# Fitting a nanobody to a DUF4440 protein: greasy patches among acidic residues

This site on a DUF4440 domain-containing protein from Actinomycetes mixes hydrophobic side chains with carboxylates across strands, helices and loops. The chemical problem was to cover nonpolar surface without stranding polar groups away from water.

Target sequence: MSNQPDQDVVDVVETYVRGVTTADAPTVASAFSDDAHMWGYLGDEYVSVPISGFLEVVATGPDPAEWIEDYHHAIRDVEVSGDVARAVLDETGYAGANFTNYFTLVRASERWQIVSKTFMLTE

Starting nanobody: QVQLQESGGGLVQAGGSLRLSCAASGSVSRILLMTWYRQAPGKQREWVATMLLDELKMYASSVEGRFTLSRDNAKNTVYLQMNSLKPEDTAVYYCNLFGDNKLYWGQGTQVTVSS

The two are predicted to dock like this:
């Protein structure tokens, strides 16, 4: 597997996916900066929480065994500029819903990490 | 501090119905997530149903079509209507909620379904 900067960013997003699809909050946390934040919309409801709040949703939310058979994801629009990056994660069948997630990332201490997640419930 | 008050459990014959309530009191200004779990003696805790705001309601396959979530936003209360109850639904039912960036657990309410 290539270790090119684009692939390093993809690997961080895949770590996020692995953590969510196994309900493993420590794995999700490892993809994020400690002070990362999440913004977005669940229909009409605006959400703004530190990523620690999302980790609790992963740990205590719907059991992946109930939805994993319908889950699919795609990573697109990866762009790296030096030590910063962006990526888009499309998810279908996550806890019965579809999402588009916009990530921004930094590389600090030789580690890529997500610093922001902005998301929209789709379809 | 925020208190979760579960109610509505009890003894019911198979085929009967119960309505569980999970009410938050105190200073929680906005509930993002409310989830029902259940745990029977000697078993792992099992996810039952989740409500994300008023937009998404999801149910475990074992209860879909029989259990229905609803919400009273004015009272910060979520309800679990349980119809067509079966002996395998016997468990302590717990709610939790995530609001104001904190997760809270209730004390549980016993549901016993006799044949």
């Amino acid at each position: 597997m290539s270790n090119q900067p684009d692939q390093d960013v993809v690997d961080v997003v895949e770590t996020y996916v692995r953590g969510v699809t196994t309900a493993d909050a420590p794995t999700v946390a490892s993809a994020f900066s400690d002070d990362a934040h999440m913004w977005g919309y669940l229909g009409d409801e605006y959400v703004s929480v530190p990523i620690s709040g999302f980790l609790e949703v992963v740990a205590t939310g719907p059991d992946p065994a109930e939805w994993i058979e319908d889950y699919h994801h795609a990573i697109r629009d990866v762009e790296v500029s030096g030590d910063v990056a962006r990526a888009v994660l499309d998810e279908t069948g996550y806890a019965g819903a579809n999402f588009t997630n916009y990530f921004t990332l930094v590389r600090a201490s030789e580690r890529w990490q997500i610093v922001s997640k902005t998301f929209m419930l789709t379809e | 501090q925020v208190q979760l008050q579960e109610s509505g459990g009890g003894l019911v014959q198979a085929g009967g119905s119960l309505r569980l309530s999970c009410a938050a009191s105190g200073s929680v200004s906005r509930i993002l997530l409310m989830t029902w779990y259940r745990q029977a003696p000697g078993k792992q805790r099992e996810w039952v149903a989740t409500m994300l705001l008023d937009e998404l309601k999801m149910y475990a396959s074992s209860v879909e079509g029989r259990f229905t979530l609803s919400r009273d936003n004015a009272k910060n209360t979520v309800y679990l209507q349980m119809n067509s109850l079966k002996p395998e639904d016997t468990a302590v039912y717990y709610c939790n909620l995530f609001g104001d960036n904190k997760l809270y657990w209730g004390q549980g309410t016993q549901v016993t379904v006799s044949s």

Numbering is sequential along each chain and follows no antibody scheme. All structures and binding outcomes here were computational estimates, and none was measured. Each trial was compared with the baseline, the best design up to that point.

## Trial 1: L32→N, L33→H, L103→K

Combining L32→N and L33→H in CDR1 with L103→K in CDR3 was predicted to be severely damaging. Binder L33 had rested against target V57, while the other two leucines only grazed the target. The variant could not be placed reliably, perhaps because polar replacements suited this greasy surface poorly.

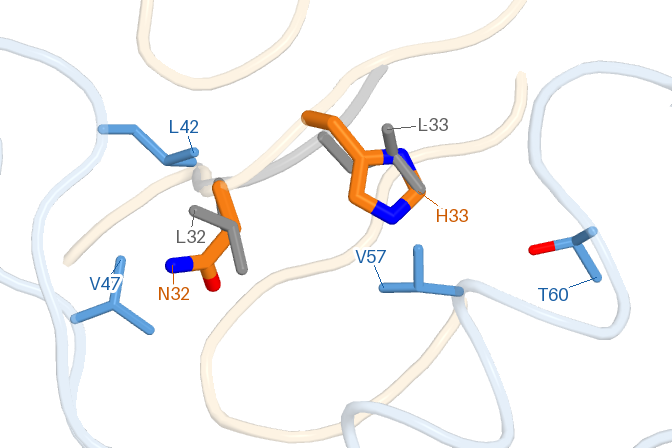
L32→N and L33→H overlaid on the baseline pose near target L42, V47, V57 and T60, with old side chains gray, new ones orange and target residues blue. Each close-up shows one of several predicted models, with close polar atoms joined by dashes; the text follows the consensus of the predictions, so the two can differ.

## Trial 2: E55→D, L103→S

E55→D in CDR2, paired with L103→S, was predicted to be tolerated, and the baseline stood. The shorter acid left target L42 and G43 and traded one like-charged neighbor, target D44, for another, E45. Binder S103 touched target E56, so leucine seemed dispensable there.

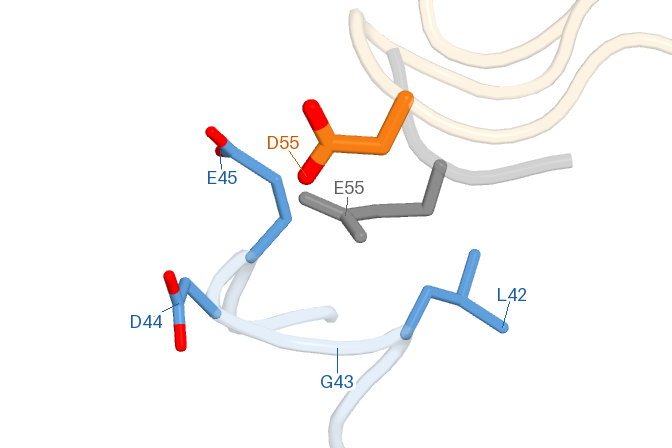
E55→D beside target L42, G43, D44 and E45.

## Trial 3: L56→A, F98→N

L56→A in CDR2 and F98→N in CDR3 together were expected to reduce affinity sharply. The leucine had covered target A97, and the ring had lain against target G53 and E56. Both mutations removed nonpolar bulk, which may explain why no dependable pose emerged.

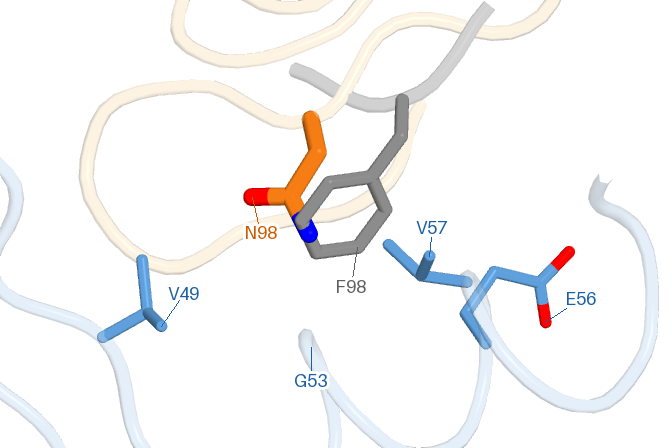
F98→N near target V49, G53, E56 and V57.

## Trial 4: L32→S, L33→N

The CDR1 pair L32→S and L33→N came out far behind in the prediction, with its placement uncertain. Binder L103 was untouched this time, strengthening the inference that at least one of these positions needed a hydrophobic side chain near target V47 and V57.

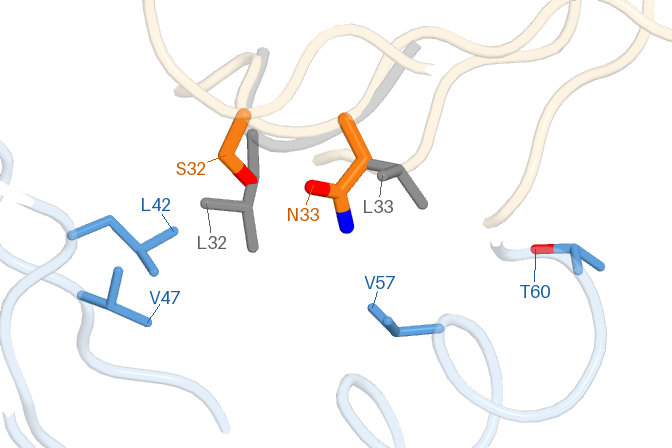
L32→S and L33→N overlaid on the baseline pose near target L42, V47, V57 and T60.

## Trial 5: L56→I, F98→G

L56→I with F98→G was strongly disfavored by the calculation, which found no trustworthy pose. Isoleucine kept the hydrocarbon bulk that had faced target A97, whereas glycine removed the ring from beside target G53 and E56. That loss was the likelier cause, though it was not isolated.

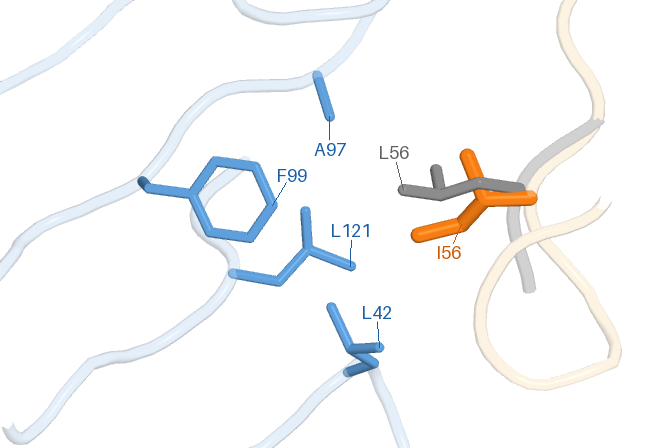
L56→I overlaid on the baseline pose near target L42, A97, F99 and L121.

## Trial 6: T35→Y, N101→K

T35→Y in CDR1 plus N101→K in CDR3 was predicted to be damaging. The threonine had skimmed target T60, and the asparagine had sat against target P50. Crowding by tyrosine or a misplaced charge was plausible, but the pose was too uncertain to tell.

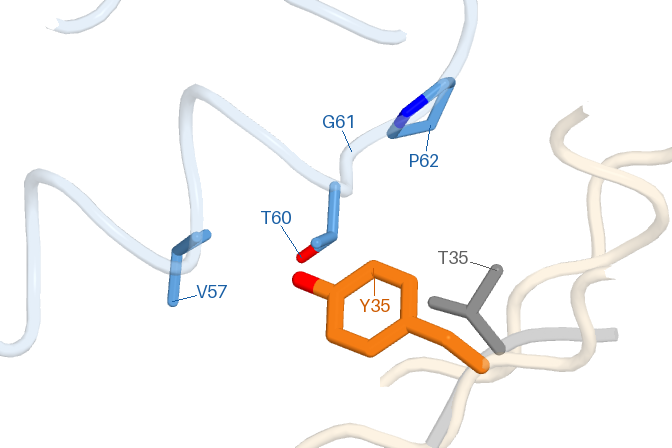
T35→Y near target V57, T60, G61 and P62.

## Trial 7: L53→R, M58→Y

Two CDR2 mutations, L53→R and M58→Y, fell far behind in the prediction. The leucine had contacted target L42 and E45, and the methionine target P62 and A95. Arginine might have paired with the glutamate, but no credible complex formed. Either larger side chain may have fitted badly.

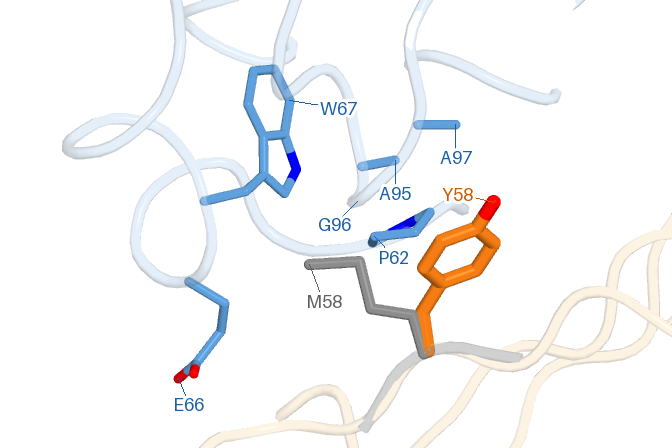
M58→Y overlaid on the baseline pose near target P62, E66, W67, A95, G96 and A97.

## Trial 8: L33→I, D100→N

L33→I with D100→N in CDR3 was expected to enhance affinity and became the baseline. Binder I33 only brushed target V57, and position 100 had no stable contact before or after. The pose shifted, however: binder F98 moved from target G53 and E56 onto V47 and V49, and binder L32 met target E45. Setting the ring against valines, or shedding a negative charge near an acidic target, may have helped.

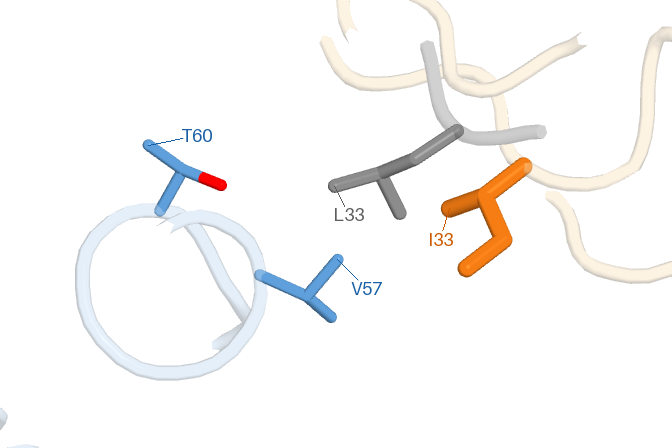
L33→I beside target V57 and T60.

## Trial 9: L32→F, T50→L, L103→V

The calculation disfavored L32→F, T50→L in CDR2 and L103→V. In a shifted pose, binder F32 left target L42 and E45 for V47, which binder F98 lost. Binder L50 merely skimmed target G61 and P62, and V103 loosened its contact with target E56. The added ring may have displaced useful packing.

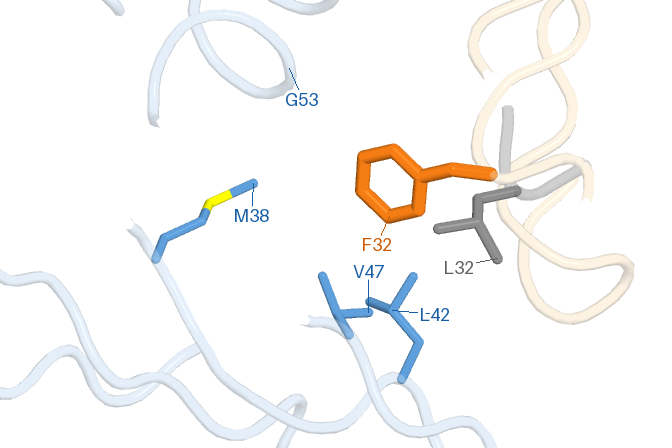
L32→F near target M38, L42, V47 and G53, with the old binder overlaid on the new pose.

## Trial 10: L32→H, M58→I

L32→H and M58→I were expected to reduce affinity greatly. Histidine still reached target L42 and E45, although with a more polar surface. Binder M58 had spanned target P62, E66, W67 and A95, but isoleucine kept only A95, suggesting that an early-branching side chain lacked the reach.

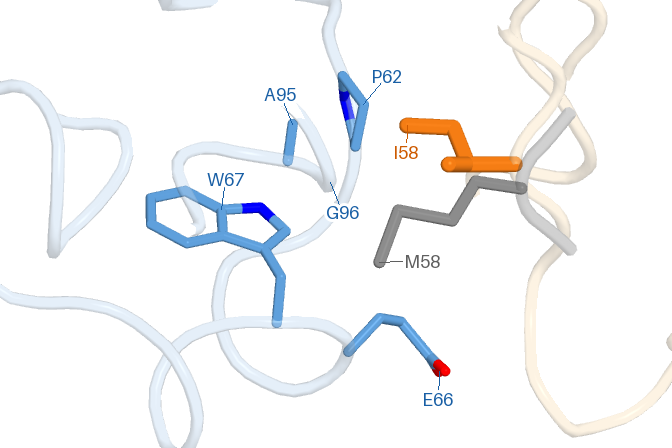
M58→I near target P62, E66, W67, A95 and G96.

## Trial 11: F98→Y, L103→H

The CDR3 mutations F98→Y and L103→H came out behind in the prediction. Binder H103 hydrogen-bonded to target E56, but the pose moved and Y98 left target V47 and V49 for E56. Binder N101 also lost its hydrogen bond to the target S48 backbone. The new bond apparently did not repay these losses.

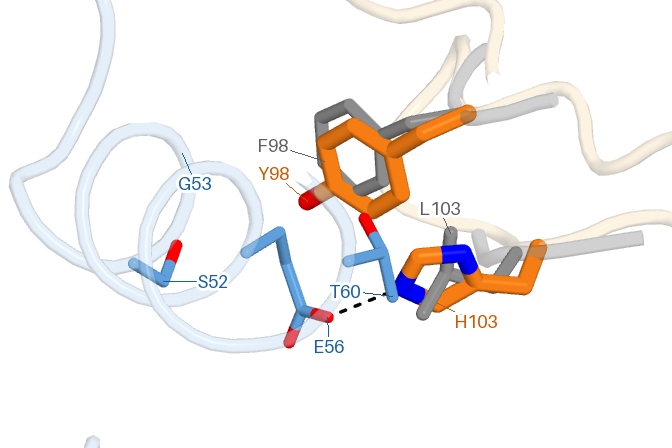
F98→Y and L103→H near target S52, G53, E56 and T60, with the old binder overlaid on the new pose.

## Trial 12: L52→F, Y59→L

In CDR2, L52→F with Y59→L was predicted to be damaging. Binder L52 had nestled against target L42, while phenylalanine only grazed target A95. Position 59 lost just a faint contact with target E66, so uncovering the target leucine seemed the larger cost.

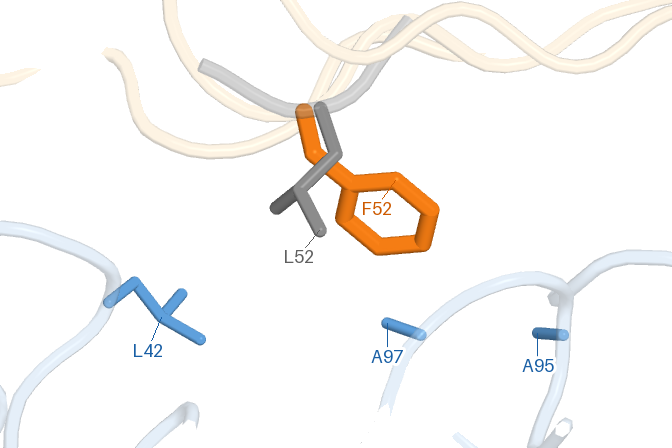
L52→F near target L42, A95 and A97.

## Trial 13: T50→W, L56→I

T50→W and L56→I were predicted to be advantageous, and both were carried forward. Threonine had hardly reached target P62, whereas the broad indole covered both P62 and A95. Binder L56 had no lasting contact in this baseline, but isoleucine settled on target G96 and A97. Both plausibly buried more of these small target residues.

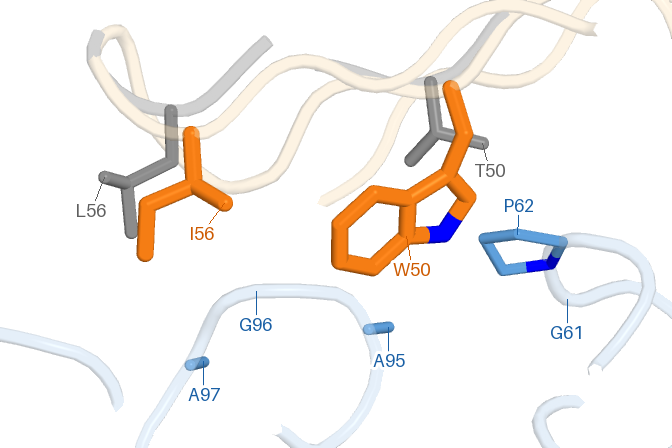
T50→W and L56→I beside target G61, P62, A95, G96 and A97.

## Trial 14: M58→Q, Y59→I, G99→A

The calculation favored M58→Q, Y59→I and, in CDR3, G99→A, making this the baseline. Glutamine, unbranched near the backbone like methionine, kept target P62, W67 and A95 and added a hydrogen bond to the A95 backbone. Binder I59 only brushed target E66, and A99 had no stable contact, though it may have stiffened its loop. The gain came despite binder R30 losing its salt bridge to target E45.

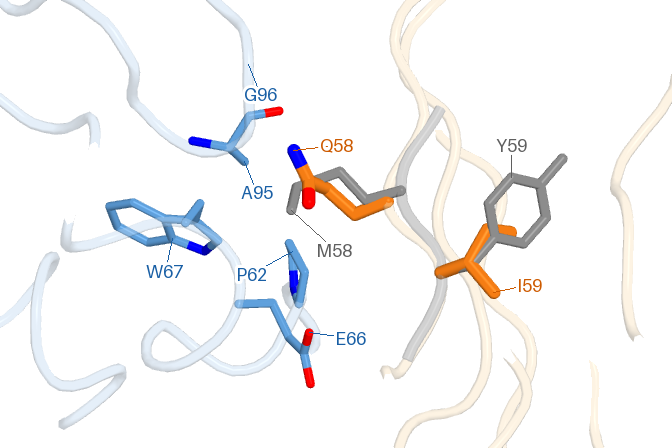
M58→Q and Y59→I near target P62, E66, W67, A95 and G96.

## Trial 15: L53→V, L103→V

L53→V with L103→V was expected to reduce affinity. Binder V53 still met target L42, and V103 gained a backbone hydrogen bond to target E56 but lost V57. Elsewhere, binder F98 left target V47, and binder Q58 lost its hydrogen bond and target P62. Shortening the leucines may have unsettled the wider fit.

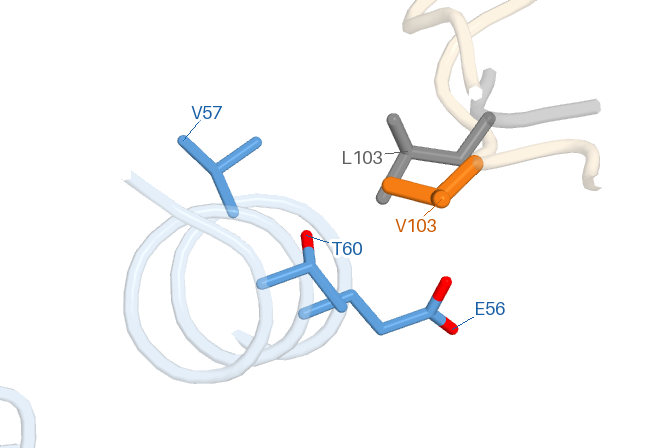
L103→V near target E56, V57 and T60.

## Trial 16: T35→E, W50→Q

T35→E and W50→Q were predicted to be highly damaging, and the binder had no reliable placement. Glutamine removed the ring covering target P62 and A95, while glutamate put a charge where threonine had skimmed target T60. Either could have been responsible.

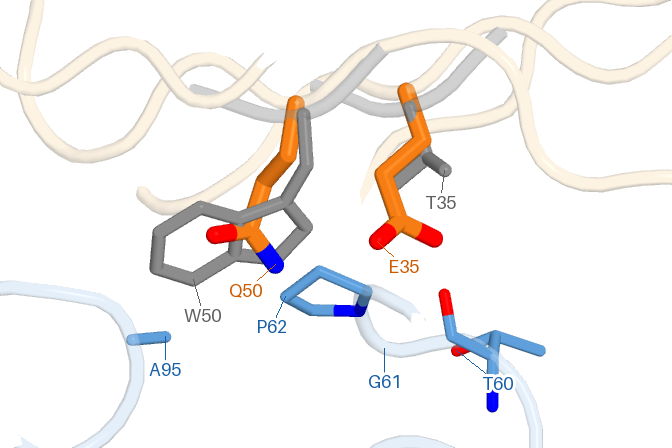
T35→E and W50→Q overlaid on the baseline pose near target T60, G61, P62 and A95.

## Trial 17: R30→K, I56→L

R30→K in CDR1 with I56→L came out far behind in the prediction. Lysine formed a salt bridge with target E45, which arginine had simply leaned on. Leucine kept target A97 but lost G96, while binder L32, F98 and N101 lost packing against target L42, V47 and S48, respectively. Close fit seemed to outweigh the ion pair.

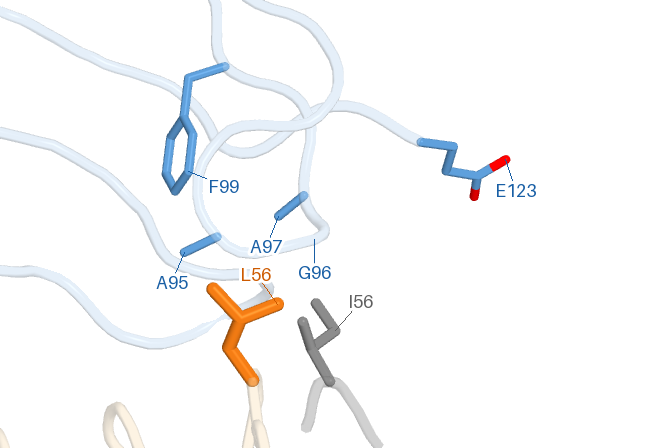
I56→L near target A95, G96, A97, F99 and E123.

## Trial 18: Q58→M, I59→Y, K102→E

Q58→M, I59→Y and, in CDR3, K102→E were predicted to be tolerated, leaving the baseline in place. Methionine gave up the hydrogen bond to target A95 but regained target E66, while binder S61 lost a side-chain hydrogen bond to E66. Positions 59 and 102 remained peripheral. Reversing two of trial 14's mutations at little cost cast doubt on glutamine's hydrogen bond as the source of that gain.

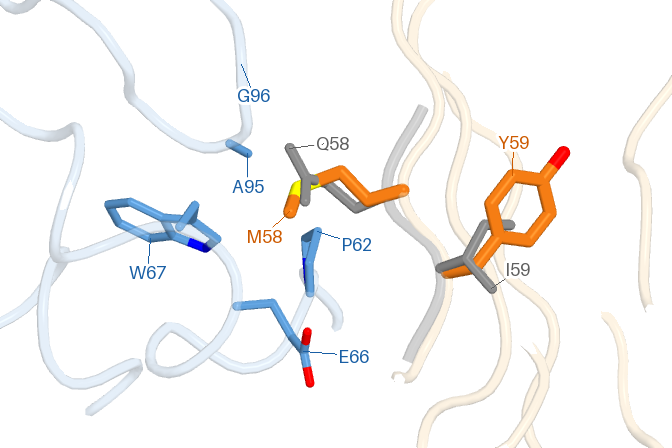
Q58→M and I59→Y near target P62, E66, W67, A95 and G96.

## Trial 19: W50→L, I56→Q, N101→H

The calculation heavily disfavored W50→L, I56→Q and N101→H. Binder L50 kept target P62 but lost A95, and Q56 fell away from target G96 and A97. Binder H101 retained the hydrogen bond to the target S48 backbone while its packing moved from S48 and V49 to Y46 and V47. Uncovering target residues 95–97 offered the simplest explanation.

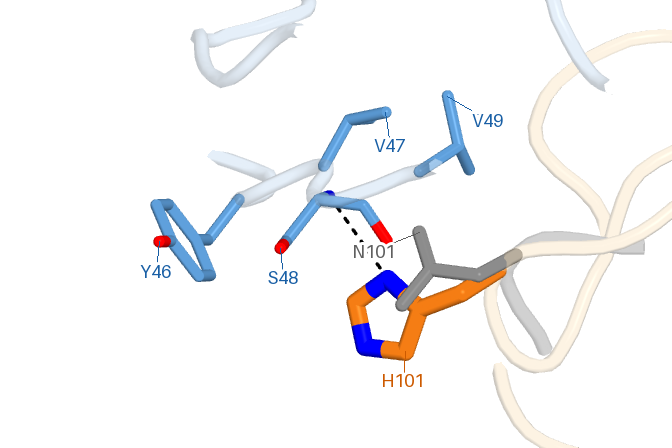
N101→H beside target Y46, V47, S48 and V49.

## The final design and what the predictions favored

The best design came from trial 14 and carried L33→I, T50→W, L56→I, M58→Q, Y59→I, G99→A and D100→N. It came out far ahead of the start in the prediction, with a confidently modelled interface.

Final nanobody: QVQLQESGGGLVQAGGSLRLSCAASGSVSRILIMTWYRQAPGKQREWVAWMLLDEIKQIASSVEGRFTLSRDNAKNTVYLQMNSLKPEDTAVYYCNLFANNKLYWGQGTQVTVSS

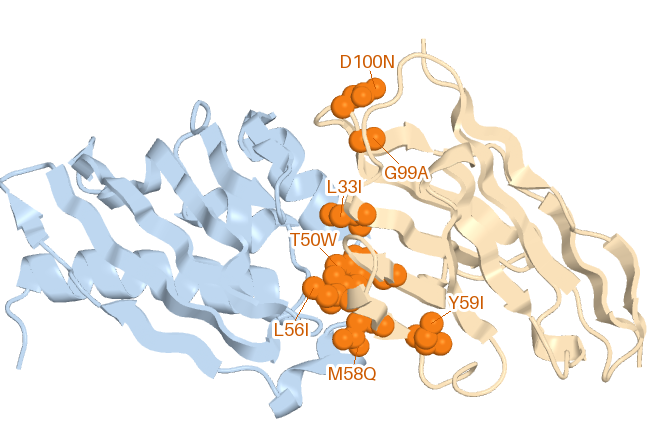
The whole final complex, with the target pale blue, the binder pale orange and side chains that differ from the start as orange spheres.

Because mutations always came in groups, preferences at single positions remained inferences. Over target P62 and A95–A97, the predictions favored broad coverage: tryptophan at binder position 50, isoleucine at 56, and a long, flexible glutamine or methionine at 58. Around target L42, they favored leucines at binder 32, 52 and 53, with an aliphatic residue at 33. Binder F98 suited target V47 and V57, and binder N101 supplied a hydrogen bond to the target S48 backbone. The unmutated framework also contributed, with binder Y37 and W105 on target T60, binder W47 on target P62, D63 and E66, and binder S61 hydrogen-bonded to E66.

The predictions argued against polar residues at binder 32 and 33, replacing F98, shrinking W50, and enlarging or charging T35. They also discouraged trading packing for polar contacts, since designs that gained a salt bridge to target E45 or a hydrogen bond to target E56 repeatedly came out behind when nonpolar contacts were lost.